# A minibinder at the surface of a GntR regulator

The target was a DNA-binding GntR family transcriptional regulator from Micromonosporaceae.

Target sequence: MPTQPDYVRISDAYAAAIVAGTLKPGDKLPSIAEMTERYKVGATTIKMVLVRLEARRLVRRHQGKGTFVEPRDRWLLPDDEDEPMIEI

Starting binder sequence: PNADALSEEERKEFGRQLLGETRGAIRALRRASKKHRAFALEVARNNAEVFGRWLAEEEGDPNFAEAMKAHRKFLRVIKRKEQ

Here is the predicted structure of the unmutated complex.
């Protein structure tokens, strides 16, 4: 019964939305409270989602204002992101 | 303003997950091919930075001595791979 942690699945979904352009640079992500309710997970899980997205420079937290999608030239993407990762 | 403040139990759980995520990033850096090394290195550096900031906030907790040792090891791996 091995599963990915919820924070990995949720962060990967946001990363895909950012890369696809569904979430655009400058867009504000839902609050932690909104995300915990939407995904029915605890606040620690959402904080880890944001950690993972921040580590790839896809988002940035602005104290007291929320979390926003970074400009495209800041994003860290693997070199093989140009090729589908689904095959393996 | 601290509606998102974590309970003591949540704070410890967050720390365990953050340690695990950082350890995973370090493992990926150690295994990275030459093509993926720059990406893996920057992800590991960013995770270690977040982990280090969290540790600074938790400095007085005796359970974090092991986490501080782990963080030091992670920084050493990162420095070695930067060369």
């Amino acid at each position: 019964m091995p599963t990915q942690p919820d924070y990995v699945r949720i962060s990967d979904a946001y990363a895909a939305a950012i890369v696809a352009g569904t979430l655009k640079p400058g867009d504000k992500l839902p609050s932690i409270a909104e995300m915990t309710e939407r995904y029915k997970v605890g606040a620690t899980t959402i904080k880890m989602v944001l950690v993972r997205l921040e580590a790839r420079r896809l988002v940035r937290r602005h104290q007291g204002k929320g979390t926003f999608v970074e400009p495209r030239d800041r994003w860290l993407l693997p070199d093989d992101e140009d090729e589908p990762m689904i095959e393996i | 303003p601290n509606a998102d403040a974590l309970s003591e139990e949540e704070r410890k759980e967050f720390g365990r997950q953050l340690l695990g995520e950082t350890r995973g990033a370090i493992r990926a850096l150690r295994r990275a091919s030459k093509k993926h090394r720059a990406f893996a290195l920057e992800v590991a550096r960013n995770n270690a930075e977040v982990f280090g900031r969290w540790l600074a906030e938790e400095e007085g907790d005796p359970n974090f001595a092991e986490a501080m040792k782990a963080h030091r090891k992670f920084l050493r791996v990162i420095k070695r791979k930067e060369q």

All structures and binding effects described here were computed, and would need experiments to confirm them.

## Helix 2 and the loop before it

The starting binder served as the first template, the best design so far, and received H36S/V50P. Its loop residue H36 had only grazed target D79, while V50, in helix 2, lay against target V51. The pair was predicted to be strongly unfavorable for binding. S36 made no lasting contact, P50 met target E54, and the binder shifted, its F39 losing target L77 and P78. Proline lacks the backbone NH that a helix needs and probably distorted helix 2, although neither mutation was tested alone.

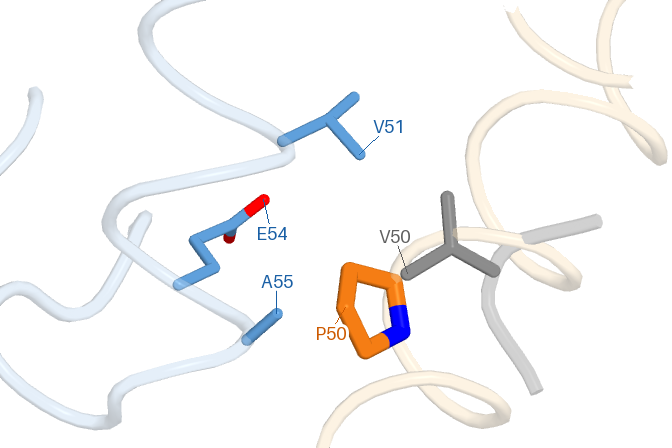
V50P near target V51, E54 and A55, with the old side chain gray, the new one orange and target residues blue. These views use one predicted model apiece and draw its polar contacts as dashes; the text follows the consensus of the predictions, so the two can differ.

The next variant, H36Y/E42Y, replaced the same histidine along with binder E42, which rested on target L76. According to the prediction, it made the binder far worse at holding the target. No reliable bound arrangement emerged, so contacts could not show which tyrosine was responsible.

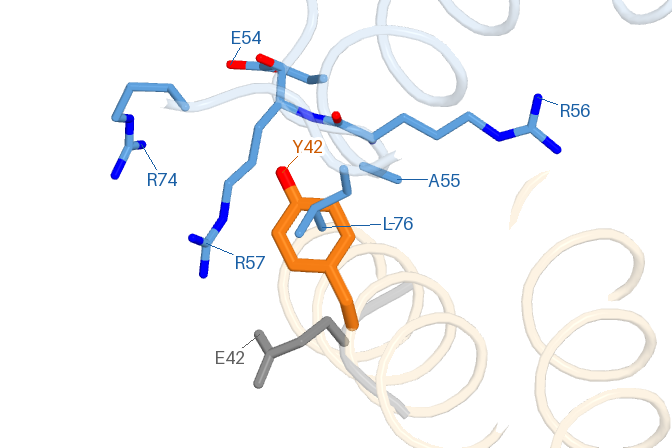
E42Y overlaid on the template's pose, near target R56, R57 and L76.

K35A removed a binder loop lysine that leaned on target D79. In the model, the mutation left the complex about as stable as before. A35 had no steady partner, and binder L6 lost target K47, suggesting that neither contact contributed much. The template kept its lysine.

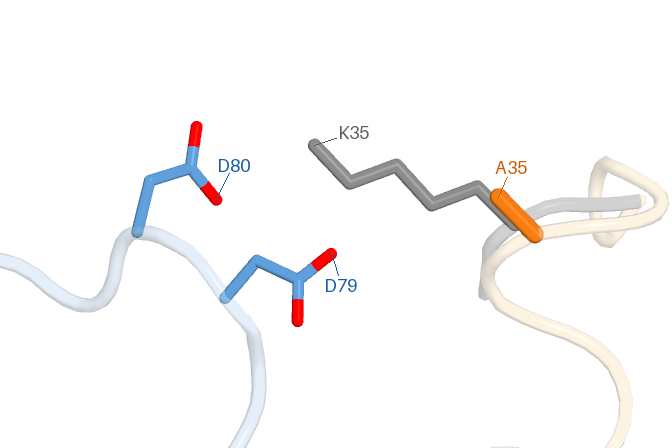
K35A beside target D79 and D80.

E42H changed only the binder glutamate resting on target L76. With it, the binder was predicted to hold the target about as firmly, and the template stayed the same. Histidine still lay against that leucine, so a negative charge seemed dispensable here.

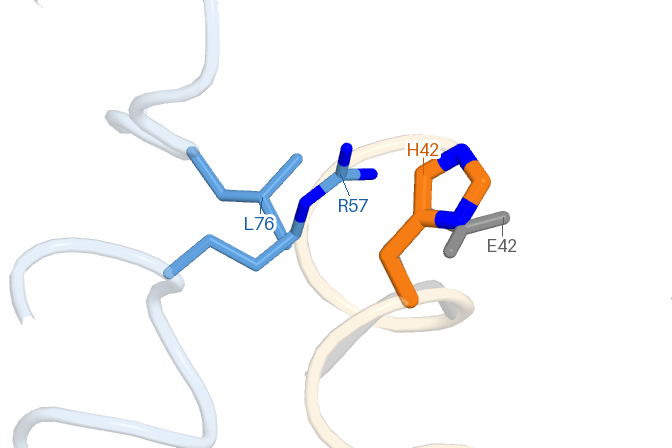
E42H beside target R57 and L76.

N47I replaced a helix 2 asparagine that just brushed target V51 and A55. The bottom line was essentially unaffected predicted binding, and the mutation was not kept. I47 reached target I88 as the binder moved. Binder N46 gained a hydrogen bond to the backbone of target E54, but binder V50 left target V51; such gains and losses may have cancelled.

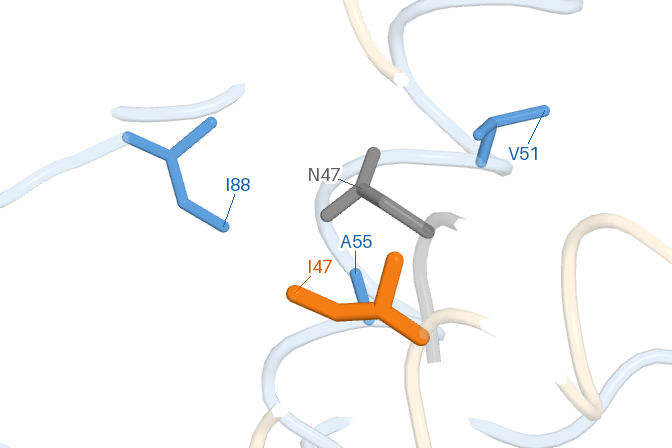
N47I with target V51, A55 and I88.

## The start of helix 1

E10L put leucine in place of a binder glutamate that sat against target T44. The expected effect on affinity was beneficial, and this variant became the template. L10 itself hardly reached the threonine. Instead the binder resettled, with its N46 hydrogen bonding to the backbone of target E54 and contacting target R57 and L76, while giving up its packing against target A55. Any benefit plausibly came from this repositioning, since the leucine's own contacts did not explain it.

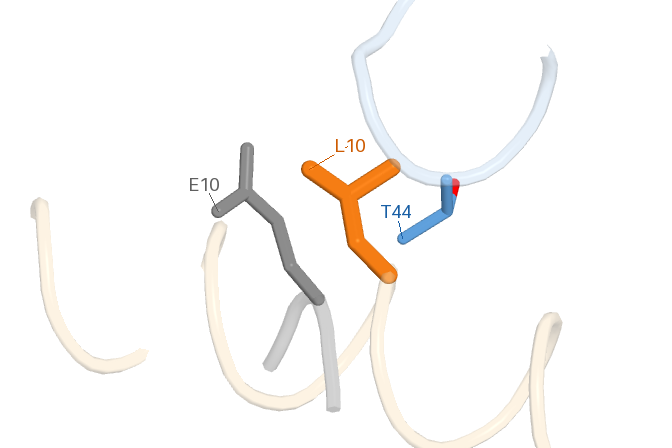
E10L beside target T44.

## Hydrophobic contacts and salt bridges along the helices

F39V shortened a helix 2 phenylalanine that spanned target loop residues L76, L77 and P78. The change was computed to be highly unfavorable. V39 kept no steady contact with the target, presumably because valine was too short to cover the nonpolar patch that the ring had occupied.

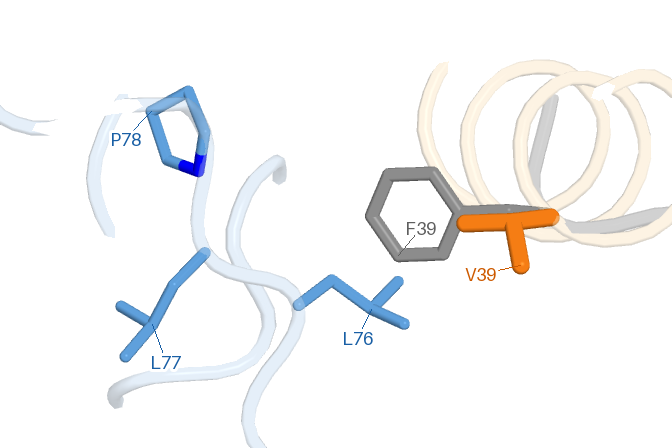
F39V with target L76, L77 and P78.

L18V/E57W altered both helices: binder L18 had nestled against target M48 and V51, and binder E57 had formed a salt bridge with target R61. The prediction made this binder much worse at holding the target. It could not be placed with confidence. Reduced hydrophobic reach and loss of the charge pair were both plausible causes, and the variant did not separate them.

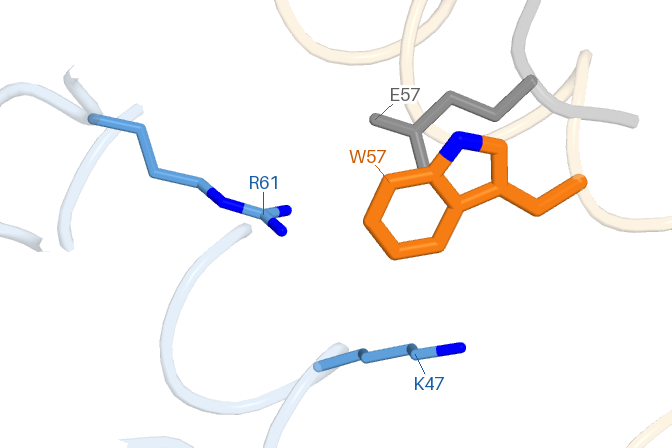
E57W near target K47 and R61.

F39Y added a hydroxyl to the binder ring lying across target L76, L77 and P78. The modelled outcome was a less stable complex. Y39 touched target L76 and M85 and hydrogen bonded to the backbone of target L77, but no longer packed against L77 or P78. The polar bond apparently did not repay the lost nonpolar contact.

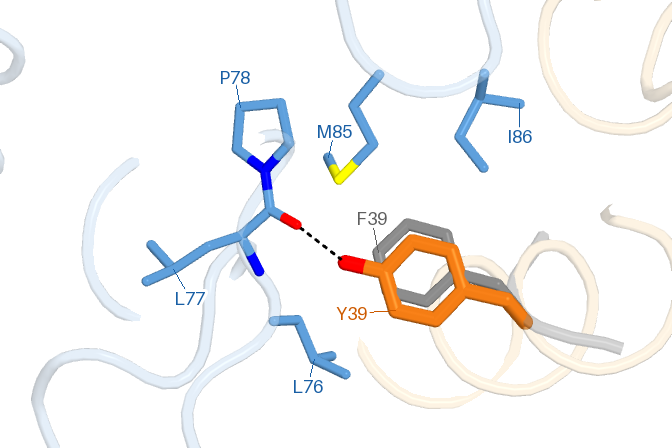
F39Y with target L76, L77, P78 and M85.

R53Y replaced a binder arginine that paired with target E54 while sitting near the like charge of target R60. With this mutation, the binder was expected to hold the target far less firmly. No dependable pose was found, which suggested that the salt bridge mattered more than any repulsion from the neighboring arginine.

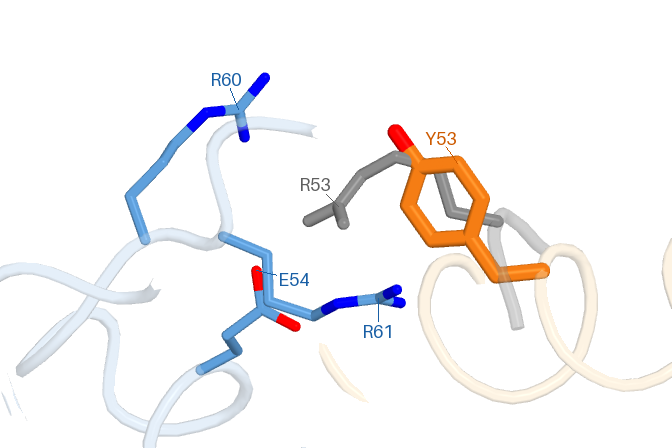
R53Y overlaid on the template's pose, near target E54, R60 and R61.

F39R exchanged the binder ring on target L76, L77 and P78 for a flexible, charged side chain. The result was poorer predicted binding. R39 retained target L76 and, like tyrosine, bonded to the backbone of target L77. Both fared less badly than valine, consistent with long side chains preserving part of a contact that phenylalanine made best.

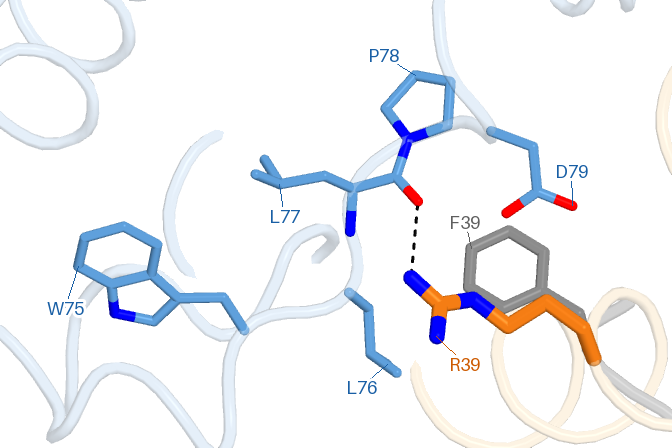
F39R beside the target loop from W75 to D79.

V50W enlarged a binder valine tucked against target V51 and E54. The computed effect on affinity was detrimental, so the template still carried only E10L. W50 kept both partners and added target A55, but the binder shifted: its L18 left target M48, and its E21 lost a hydrogen bond to target Y7. The bulky ring probably gained local contact at the expense of the fit of helix 1.

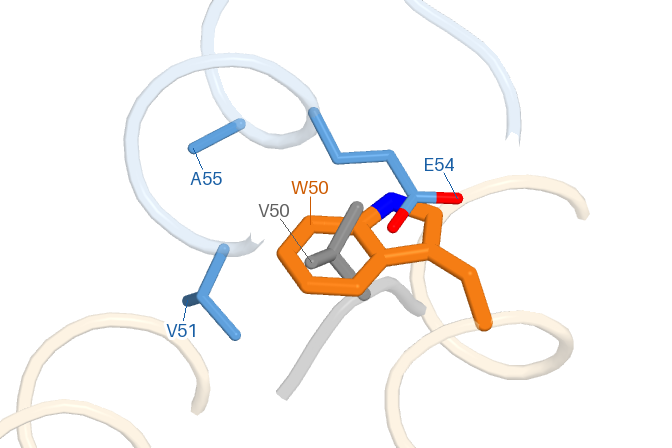
V50W with target V51, E54 and A55.

## Both helices and the N-terminal loop

L10E/E58Y restored glutamate where binder L10 skimmed target T44, and replaced binder E58, which had no regular partner. The combination was predicted to be favorable and became the new template. Y58 hydrogen bonded to target K47, and E10 made a backbone hydrogen bond with target T44. Binder L6 also settled against target A43 and K47, and binder E13 against target T44. Tyrosine's longer reach may have helped anchor this end of the interface.

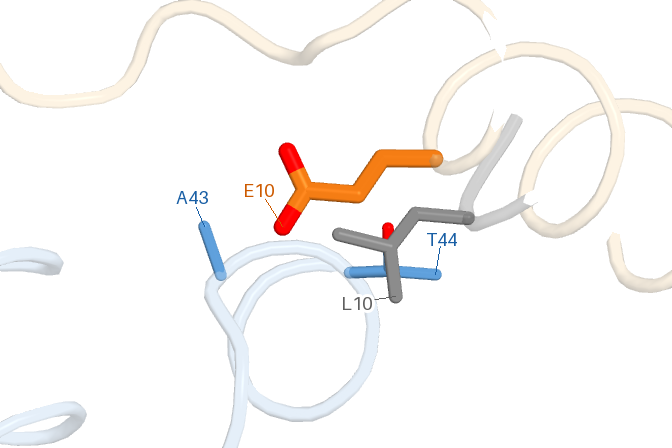
L10E beside target A43 and T44.

E42I/F51R changed two helix 2 residues. E42 now formed a salt bridge with target R57 besides touching target L76, and F51 lay against target V51. According to the model, the binder became worse at holding the target. I42 kept the leucine contact without the salt bridge, while R51 abandoned the valine and bonded to the backbone of target I88. Either loss could have accounted for the decline.

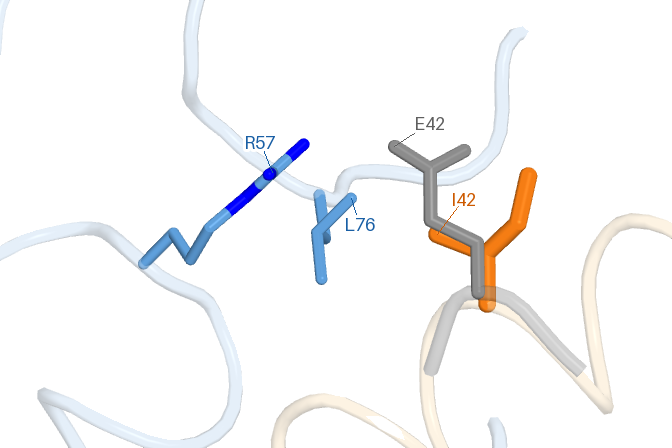
E42I beside target R57 and L76.

Q17V/W54D replaced binder Q17, which touched target M48, and binder W54, which contacted target K47, L50, V51 and R61 and hydrogen bonded to target E54. The predicted outcome was a destabilized complex. V17 touched target Y7 and M48. D54 made only a salt bridge with target R61, which binder E57 lost in turn. Removing the broad indole surface seemed the likelier cause, though it was not tested separately.

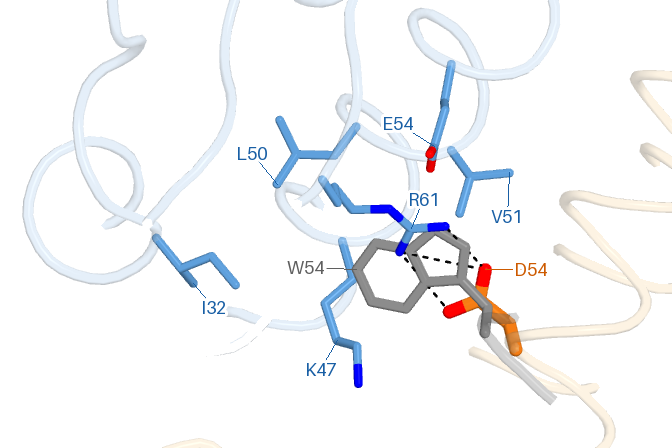
W54D with target K47, L50, V51, E54 and R61.

L6I swapped in an isomer of the binder loop leucine that lay against target A43 and K47. With it, the modelled binder held the target about as firmly, and leucine stayed in the template. I6 kept only the lysine contact, so the one with the alanine appeared to matter little.

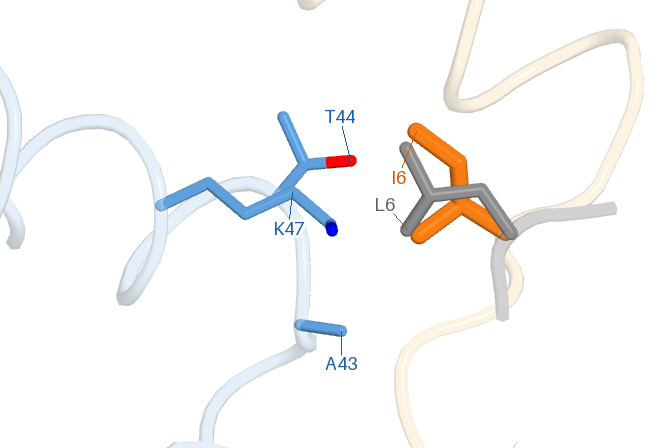
L6I with target A43, T44 and K47.

L6W/E57S enlarged that same leucine and removed the binder glutamate paired with target R61. The bottom line was much poorer predicted binding. W6 lay against target T44 and K47, S57 had no stable contact, and the binder moved, pulling its E10 and E13 off target T44. Crowding by tryptophan, loss of the salt bridge, or both may have been responsible.

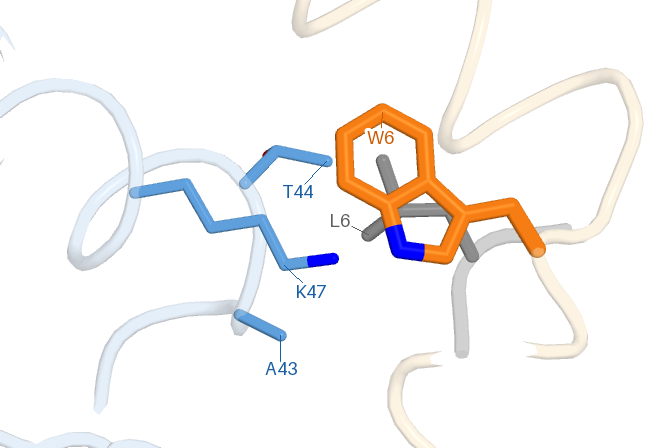
L6W with target A43, T44 and K47.

## The interface as a whole

The best design was the template produced by L10E/E58Y: PNADALSEEERKEFGRQLLGETRGAIRALRRASKKHRAFALEVARNNAEVFGRWLAEYEGDPNFAEAMKAHRKFLRVIKRKEQ

Because position 10 had returned to glutamate, it differed from the start only by E58Y. That single mutation therefore accounted for its far better predicted binding relative to the start. Leucine at position 10 was never tested together with Y58.

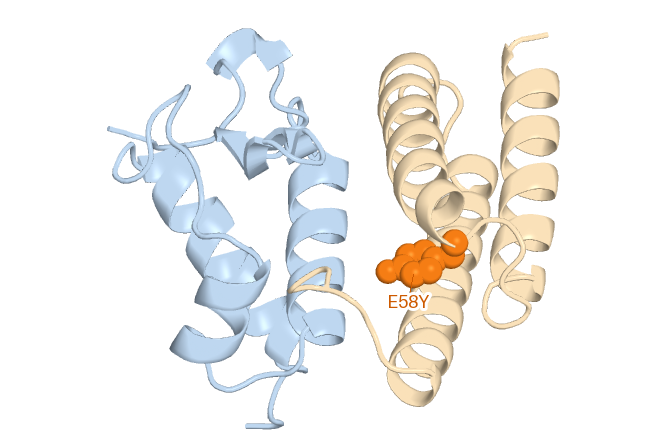
The final complex, with the target pale blue, the binder pale orange and the E58Y side chain shown as orange spheres.

The predictions favored hydrophobic coverage of two target surfaces. Binder F14, L18, F51 and W54 covered the helical face running from target T44 to V51, while binder F39 spanned target L76, L77 and P78. Phenylalanine suited that loop better than a smaller, hydroxylated or charged side chain.

Around these patches, the predictions favored matched polar partners: binder Y58 with target K47, binder R53 with target E54, and probably binder E57 with target R61. Binder N46 bonded to the target backbone, and binder E42 and E49 paired with target R57 and R60, respectively. Alanine at binder position 35, histidine at 42, and isoleucine at 6 or 47 were tolerated in the templates where they were tried.

The modelled interface preferred a compact valine at binder position 50 to tryptophan, and disfavored replacing F39 or R53. Paired mutations also argued, less conclusively, against proline in helix 2, shortening binder L18, or putting charges in place of binder F51 and W54.